# Designing a minibinder against Craniofacial development protein 2-like

The target is Craniofacial development protein 2-like from Neoptera, possibly a single domain of it.

Target sequence: MNIRGYRLTIIGVYAVNDDSPTASKDTFFQQLNDEIIKTGKTREIFLLGDLNSRTGKSDNDVTIGKYGEDTLINNGERLIDMCKQNNLRILNGFYQHRNIHKYTWIQGTKKLRSIIDYVITKQKTKLQIQDVRVYRGAICGSDHHLLKAKIFLPYKREK

Starting binder: QSDEEPAIKTVKIDLDLDKSFTYETDNFKIIFKIIPDKYSKLNIKVKVLGKIYELDILFEELDN

Co-folded model of the target and the binder:
């Protein structure tokens, strides 16, 4: 396969808050699901952003992995269901990191912390996902948080 | 936390070996770069309300 055969869809998101009315949450996740379906089955996909979703963790769940946080909220349940329906994987929980590289949201003195920002891709992808982690504060030199995925993509060049 | 409205933005990219380009939308910025000489890589940055989500893709050529 040459590199010209790779087709990539990037979906950037800022999700509805978990405490929003149920109808608003239904609408947002339906719209997100519709965007994923429009991509079709032949493209690589990356869903990136603030999903306002806390997904919990599991030793045996191929969607969320075991290295996330304990808390599961309604938006997290909705996100997991959508990912399972579309054969997607929420990458953050598959890579073990110290807390400074794990939580995507921290308030003030680090008393409150959560994971609400994700990198999500297909369960079966030709991309070799090497790592997903958070960089913040001293590394970024600003208020901005950085969630970064490192990826290898093997290819054969054709003439 | 922000009062900004929820948003979903989709960008479709068909990769070419010999191109680099920057793609930018309203509240999202995507930088797509392929460096074909020694390493082929793609760096994608999506910026949403001050937060950065980055894909660092290194293309690994298999044996000819």
């Amino acid at each position: 396969m040459n590199i010209r055969g790779y087709r990539l869809t990037i979906i950037g998101v800022y999700a509805v808050n978990d405490d929003s009315p149920t109808a608003s949450k239904d609408t947002f996740f339906q719209q997100l699901n519709d965007e994923i379906i429009k991509t079709g089955k032949t493209r690589e996909i990356f869903l990136l952003g603030d999903l306002n979703s806390r997904t919990g963790k599991s030793d045996n769940d191929v969607t969320i992995g075991k290295y996330g946080e304990d808390t599961l909220i309604n938006n997290g349940e909705r996100l997991i269901d959508m990912c399972k329906q579309n054969n997607l994987r929420i990458l953050n929980g598959f890579y073990q990191h110290r807390n400074i590289h794990k939580y995507t949201w921290i308030q003030g003195t680090k008393k409150l912390r959560s994971i609400i920002d994700y990198v999500i891709t297909k369960q079966k992808t030709k991309l070799q996902i090497q790592d997903v982690r958070v960089y913040r504060g001293a590394i970024c030199g600003s208020d901005h948080h950085l969630l970064k995925a490192k990826i290898f993509l093997p290819y054969k060049r054709e003439k | 936390q922000s009062d900004e409205e929820p948003a979903i933005k989709t960008v479709k990219i068909d990769l070419d070996l010999d191109k680099s380009f920057t793609y930018e939308t309203d509240n999202f910025k995507i930088i797509f770069k392929i460096i074909p000489d020694k390493y082929s890589k793609l760096n994608i940055k999506v910026k949403v309300l001050g937060k950065i989500y980055e894909l660092d893709i290194l293309f690994e050529e298999l044996d000819n």

All the structures and binding changes we discuss come from a computational model assessing predicted interfaces, and none is measured.

1. We begin with T10I, D14T and L49G in the binder, and the modelled interface improves greatly. The binder's first strand slides along the target, and position 10 trades a hydrogen bond with target E35 for nonpolar contact with target F28, Q31 and L32. T14 hydrogen-bonds to target T9, giving up a salt bridge to R43, while loop residue G49 withdraws from target Y14. Burying isoleucine may help, but no substitution is isolated. This variant becomes the current lead.

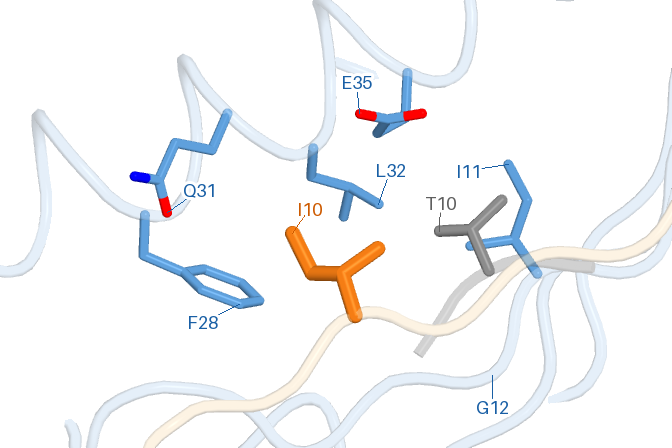
T10I near target F28, Q31 and L32, with the old binder overlaid on the new pose, the old side chain gray, the new one orange and target residues blue. Here and below, any dashes link polar atoms that lie close in one sampled model; the text counts only contacts that most of the models share.

2. Adding D18E, G50L and L55F is predicted to weaken binding. Binder loop positions 18 and 50 make little contact before or after. On the fifth strand, L55 nestles against target F46, L48 and I151, whereas phenylalanine meets L48, V119 and L147, so the ring may fit poorly. The binder also repositions, its P6 leaving target Y14 for A15, V16 and F28. We keep the current lead.

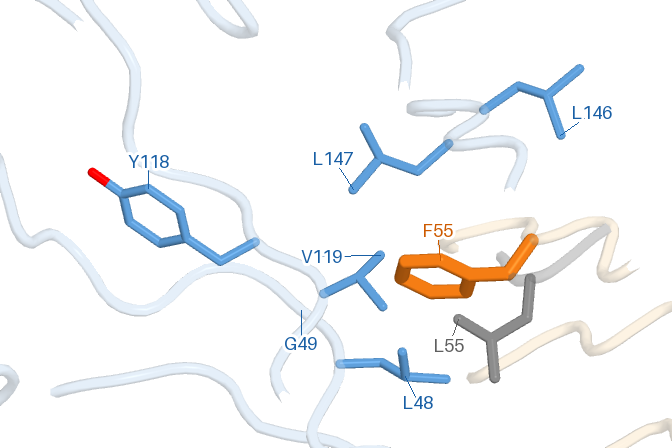
L55F beside target L48, V119 and L147, with the old binder overlaid on the new pose.

3. With K9M, L15V and Y53S, the modelled interface deteriorates, and the variant is dropped. Binder positions 9 and 15 keep their backbone hydrogen bonds. Y53, on the fifth strand, lies against target L48, G49 and L147 and hydrogen-bonds to D117 and the D50 backbone. Serine reaches only L48, so losing a side chain that serves both nonpolar and polar partners is the likely cost.

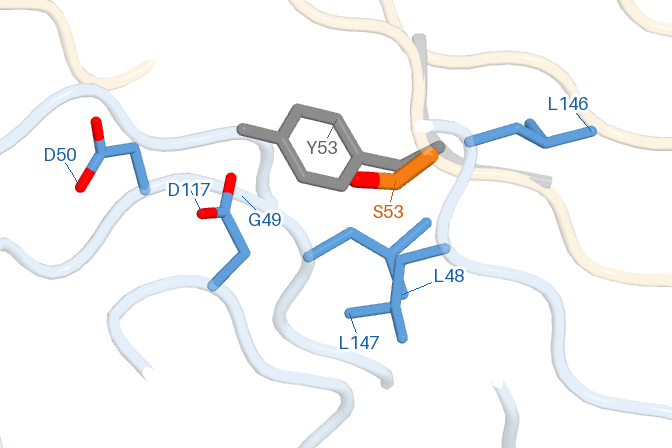
Y53S with target L48, G49, D50, D117 and L147.

4. F32L, E54D and E61R leave predicted binding about the same, and the current lead stays. Binder position 32 loses touch with target I3, while D54 preserves the backbone pairing with target L147 and A149. R61 replaces a salt bridge to target R157 with neighbouring positive charges. That sounds costly, yet no net penalty appears, suggesting the bridge is dispensable.

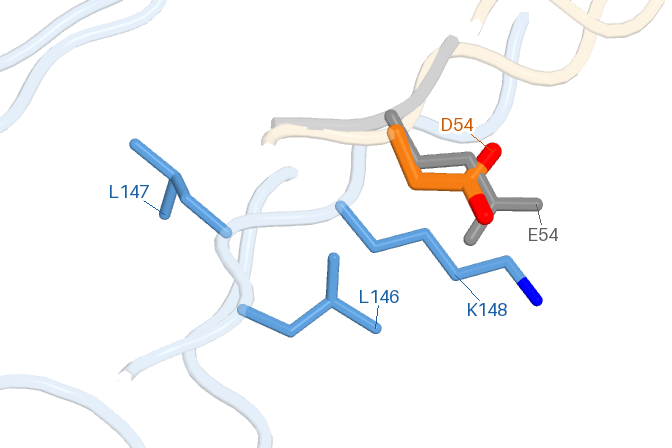
E54D alongside target L146, L147 and K148.

5. Next come I13N, G49V and L62F, and the modelled interface deteriorates. Binder I13 pairs with and leans against target I10, but polar asparagine only grazes L8. In the binder's loops, V49 restores contact with target Y14 and F62 adds contact with Y155. The loosened first strand may outweigh those additions, or position 49 may prefer to stay small. We discard all three.

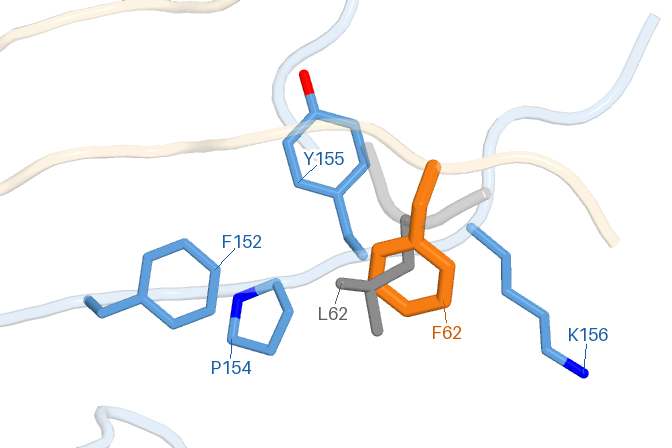
L62F near target P154, Y155 and K156.

6. For L17N, E54L and E61K, predicted binding is essentially unchanged, so none is kept. Binder N17 gives up leucine's backbone pairing and contact with target Y6, and K61 faces target R157 with a like charge. L54 rests against target L146 and K148 with its backbone bonds intact, hinting that the main chain matters more here than the charge.

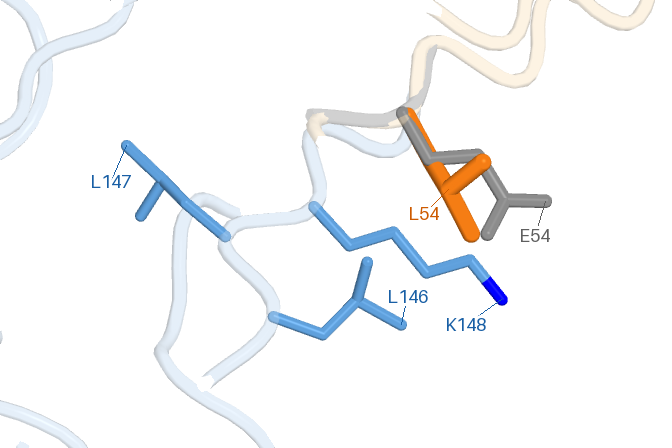
E54L beside target L146, L147 and K148.

7. F28V, F32E and E54P are predicted to weaken binding sharply, and we set them aside. On the binder's third strand, positions 28 and 32 lose their respective contacts with target I10 and I3. Proline has no backbone NH to donate, and the bond from position 54 to target L147 disappears. Since aspartate and leucine are tolerated there, disrupted strand pairing is a plausible cause, though losing the aromatic rings may also unsettle the binder's fold.

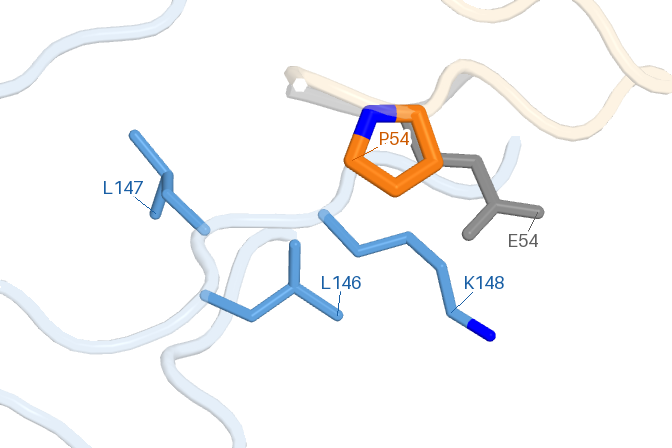
E54P against target L146, L147 and K148.

8. When we introduce F28E, I52R and Y53V, the modelled interface deteriorates severely. Binder E28 loses target I10, while R52 still touches target L146. V53 keeps nonpolar contact with target L48 and L147 but cannot make tyrosine's hydrogen bonds to D50 and D117. Positions 28 and 53 have each featured in an earlier setback, which makes both suspects. The current lead stands.

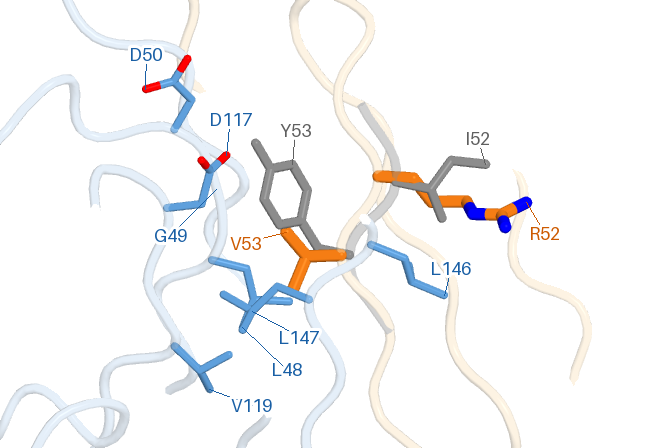
Y53V and I52R with target L48, D50, D117, L146 and L147.

9. K12L, I52N and F59W make little difference to predicted binding and are not carried forward. As the binder repositions, its residue 12 exchanges a salt bridge with target E35 for contact with R43. N52 only brushes target L146, and W59 keeps target Y6 and L153 while swapping I3 for Y155. These positions appear to have some latitude.

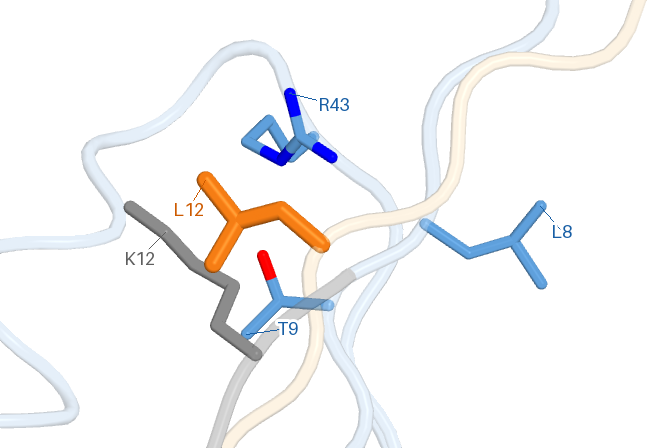
K12L near target L8, T9 and R43, with the old binder overlaid on the new pose.

10. The modelled interface holds level with P6S, I8S and E60D, leaving the current lead in place. Binder S6 loosens from target Y14, but S8 still sits against target V16 and F28 and adds A15. D60 retains the backbone bonds to target L153 and Y155. Large nonpolar side chains seem optional at positions 6 and 8.

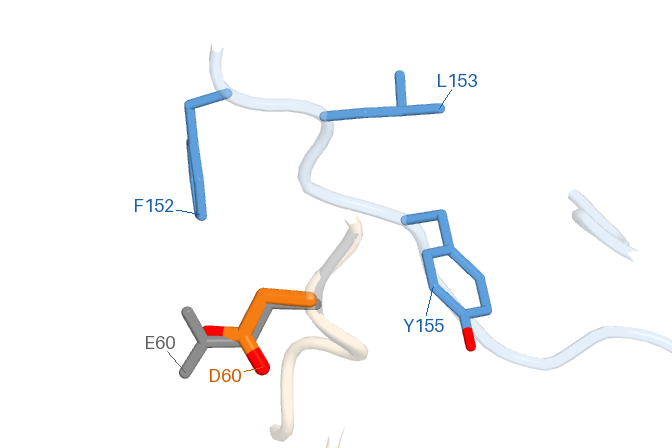
D60, from the E60D substitution, beside target F152, L153 and Y155.

11. Now we try V11I, V48K and K51N, which are predicted to weaken binding. Binder position 11 switches its backbone partner from target G12 to I10. On the fourth strand, K48 leaves valine's place against target G12 and V13 for Y14. N51 hydrogen-bonds to target S142 but forfeits lysine's salt bridges with D50 and D117. Leaving that acidic pair unanswered, or putting charge at a nonpolar spot, could explain the decline. The variant is dropped.

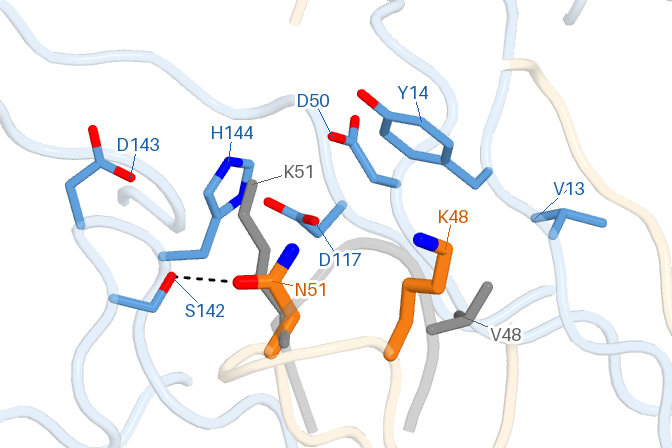
K51N and V48K with target V13, Y14, D50, D117 and S142.

12. With I13W, F59L and E61V, predicted binding stays much as it is, and so does the current lead. Binder W13 covers target L8 and I10 and pairs with the L8 backbone, staying engaged where asparagine does not. L59 keeps target L153, and V61 touches Y155 and R157 without a salt bridge. Position 13 seems to need hydrophobic character more than a particular size.

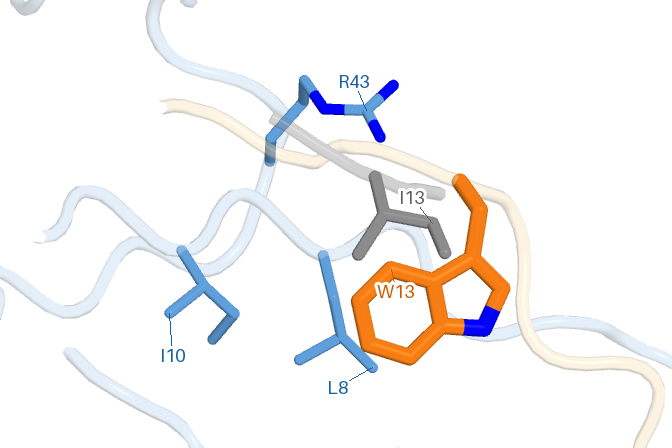
I13W against target L8, I10 and R43, with the old binder overlaid on the new pose.

13. L17S, V48F and E61M produce no clear change in the modelled interface. Binder S17 leaves target Y6 for I3, and M61 loses the salt bridge but reaches target M1. F48 extends valine's contact with target G12 and V13 to Y14. A larger nonpolar group evidently fits there, although this combination gains nothing and is not kept.

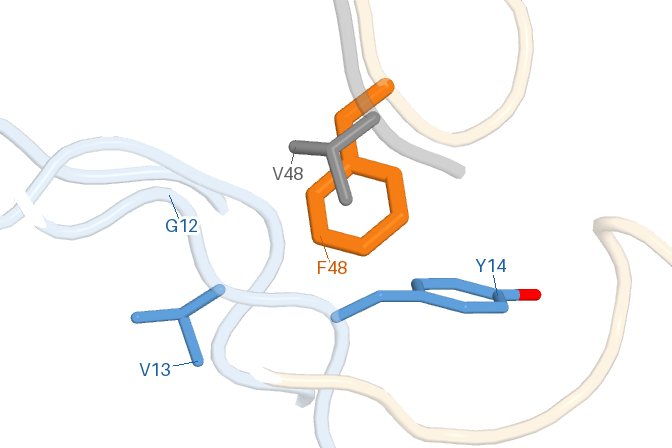
V48F over target G12, V13 and Y14.

14. K12I, E54I and E60D leave predicted binding roughly level, and we retain the current lead. Binder I12 loses lysine's bonds to target E35 and only skims L8 and T9. I54 and D60 both maintain their backbone pairing with the target strand, which again suggests that the main chain does the work at these positions.

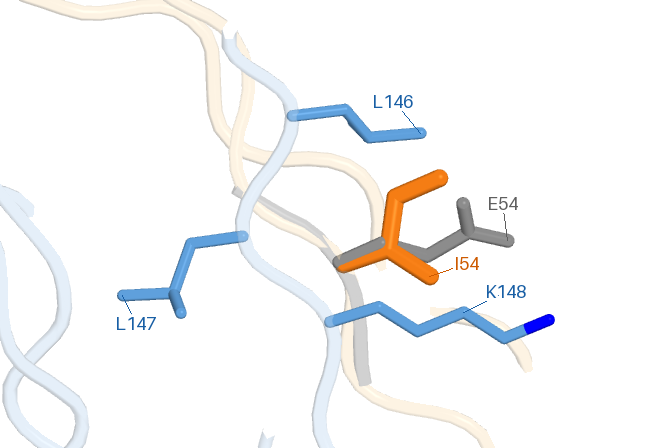
E54I next to target L146, L147 and K148.

15. With E4F, P36S and V48I, the modelled interface improves, and this variant becomes the current lead. Binder F4, in a loop where glutamate makes no lasting contact, now meets target Y14. I48 also reaches Y14 while keeping G12 and V13, and position 36 stays off the interface. Nonpolar cover for that tyrosine is a plausible gain, although F48 reaches it too without net benefit. The first strand slides back to its starting alignment, but similar movement accompanies neutral and weaker variants, so it explains little.

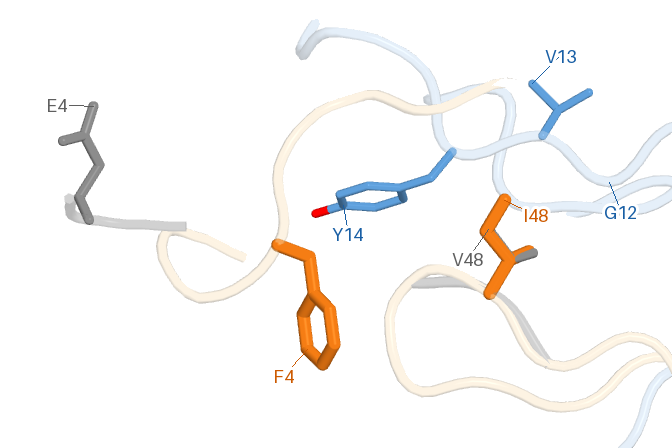
V48I and E4F around target G12, V13 and Y14.

16. On this background, K12E, Y53E and E60W are predicted to weaken binding and are discarded. Binder E12 keeps target T9 and R43, and W60 keeps its backbone bonds while moving from target F152 to P154. E53 loses tyrosine's hydrogen bonds and its contact with target L147, and brings negative charge close to D117. Repulsion probably compounds the loss of the ring.

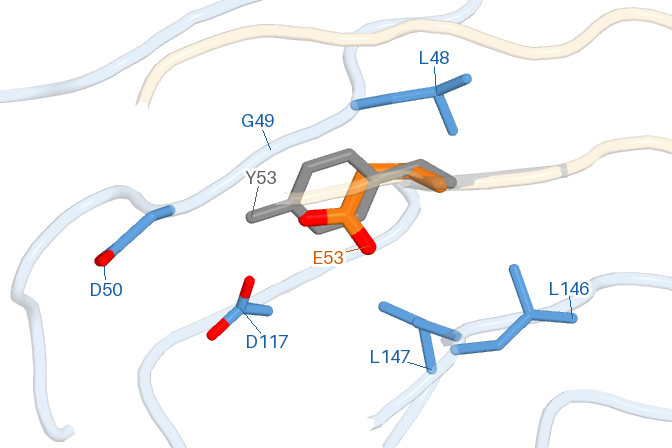
Y53E facing target L48, G49, D50 and D117.

17. E5K, I10S and E60K have no appreciable effect on predicted binding, so the current lead remains. Binder position 5 only grazes target Y14 either way, and K60 preserves the backbone pairing. S10 keeps isoleucine's contacts with target I11 and E35 and adds a hydrogen bond to E35. In this alignment, position 10 apparently need not be hydrophobic.

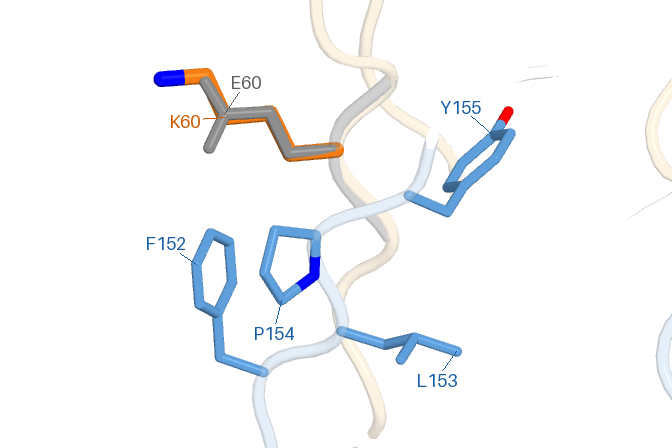
E60K beside target F152, L153 and Y155.

The best design overall is variant 15, which carries E4F, T10I, D14T, P36S, V48I and L49G. Its modelled interface is confident and greatly improved over the start.

Final binder: QSDFEPAIKIVKITLDLDKSFTYETDNFKIIFKIISDKYSKLNIKVKIGGKIYELDILFEELDN

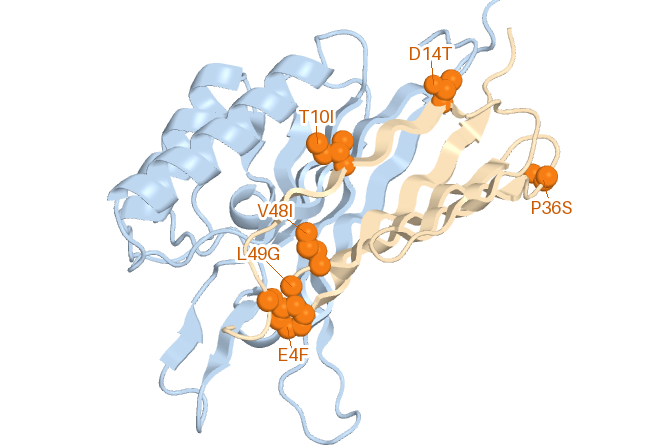
The final complex, with the target pale blue, the binder pale orange and side chains that differ from the start shown as orange spheres.

So what does this target want? The predictions favor a binder that pairs with two of its strands: binder residues 7 to 15 along target Y6 to Y14, and binder residues 54 to 62 along target L147 to Y155. Between them, they favor nonpolar side chains, with binder F28 against target I10, I13 against L8, and L55 against F46 and L48.

The most consistent side-chain preference is binder Y53, whose ring meets target L48 and L147 while it hydrogen-bonds to D50 and D117. Every variant replacing it is predicted to bind more weakly. Binder K51 supplies positive charge for the same acidic pair. Around target Y14, the favored combination is binder F4 and I48, with glycine at 49. Binder positions 10, 17, 59 and 61 appear more forgiving, as does 54 if its backbone can still pair.

The predictions argue against proline at binder position 54, negative charge at 53, lysine at 48, asparagine at 13 or 51, phenylalanine at 55 and removal of the ring at 28. Because substitutions always come in groups, each of these preferences remains an inference.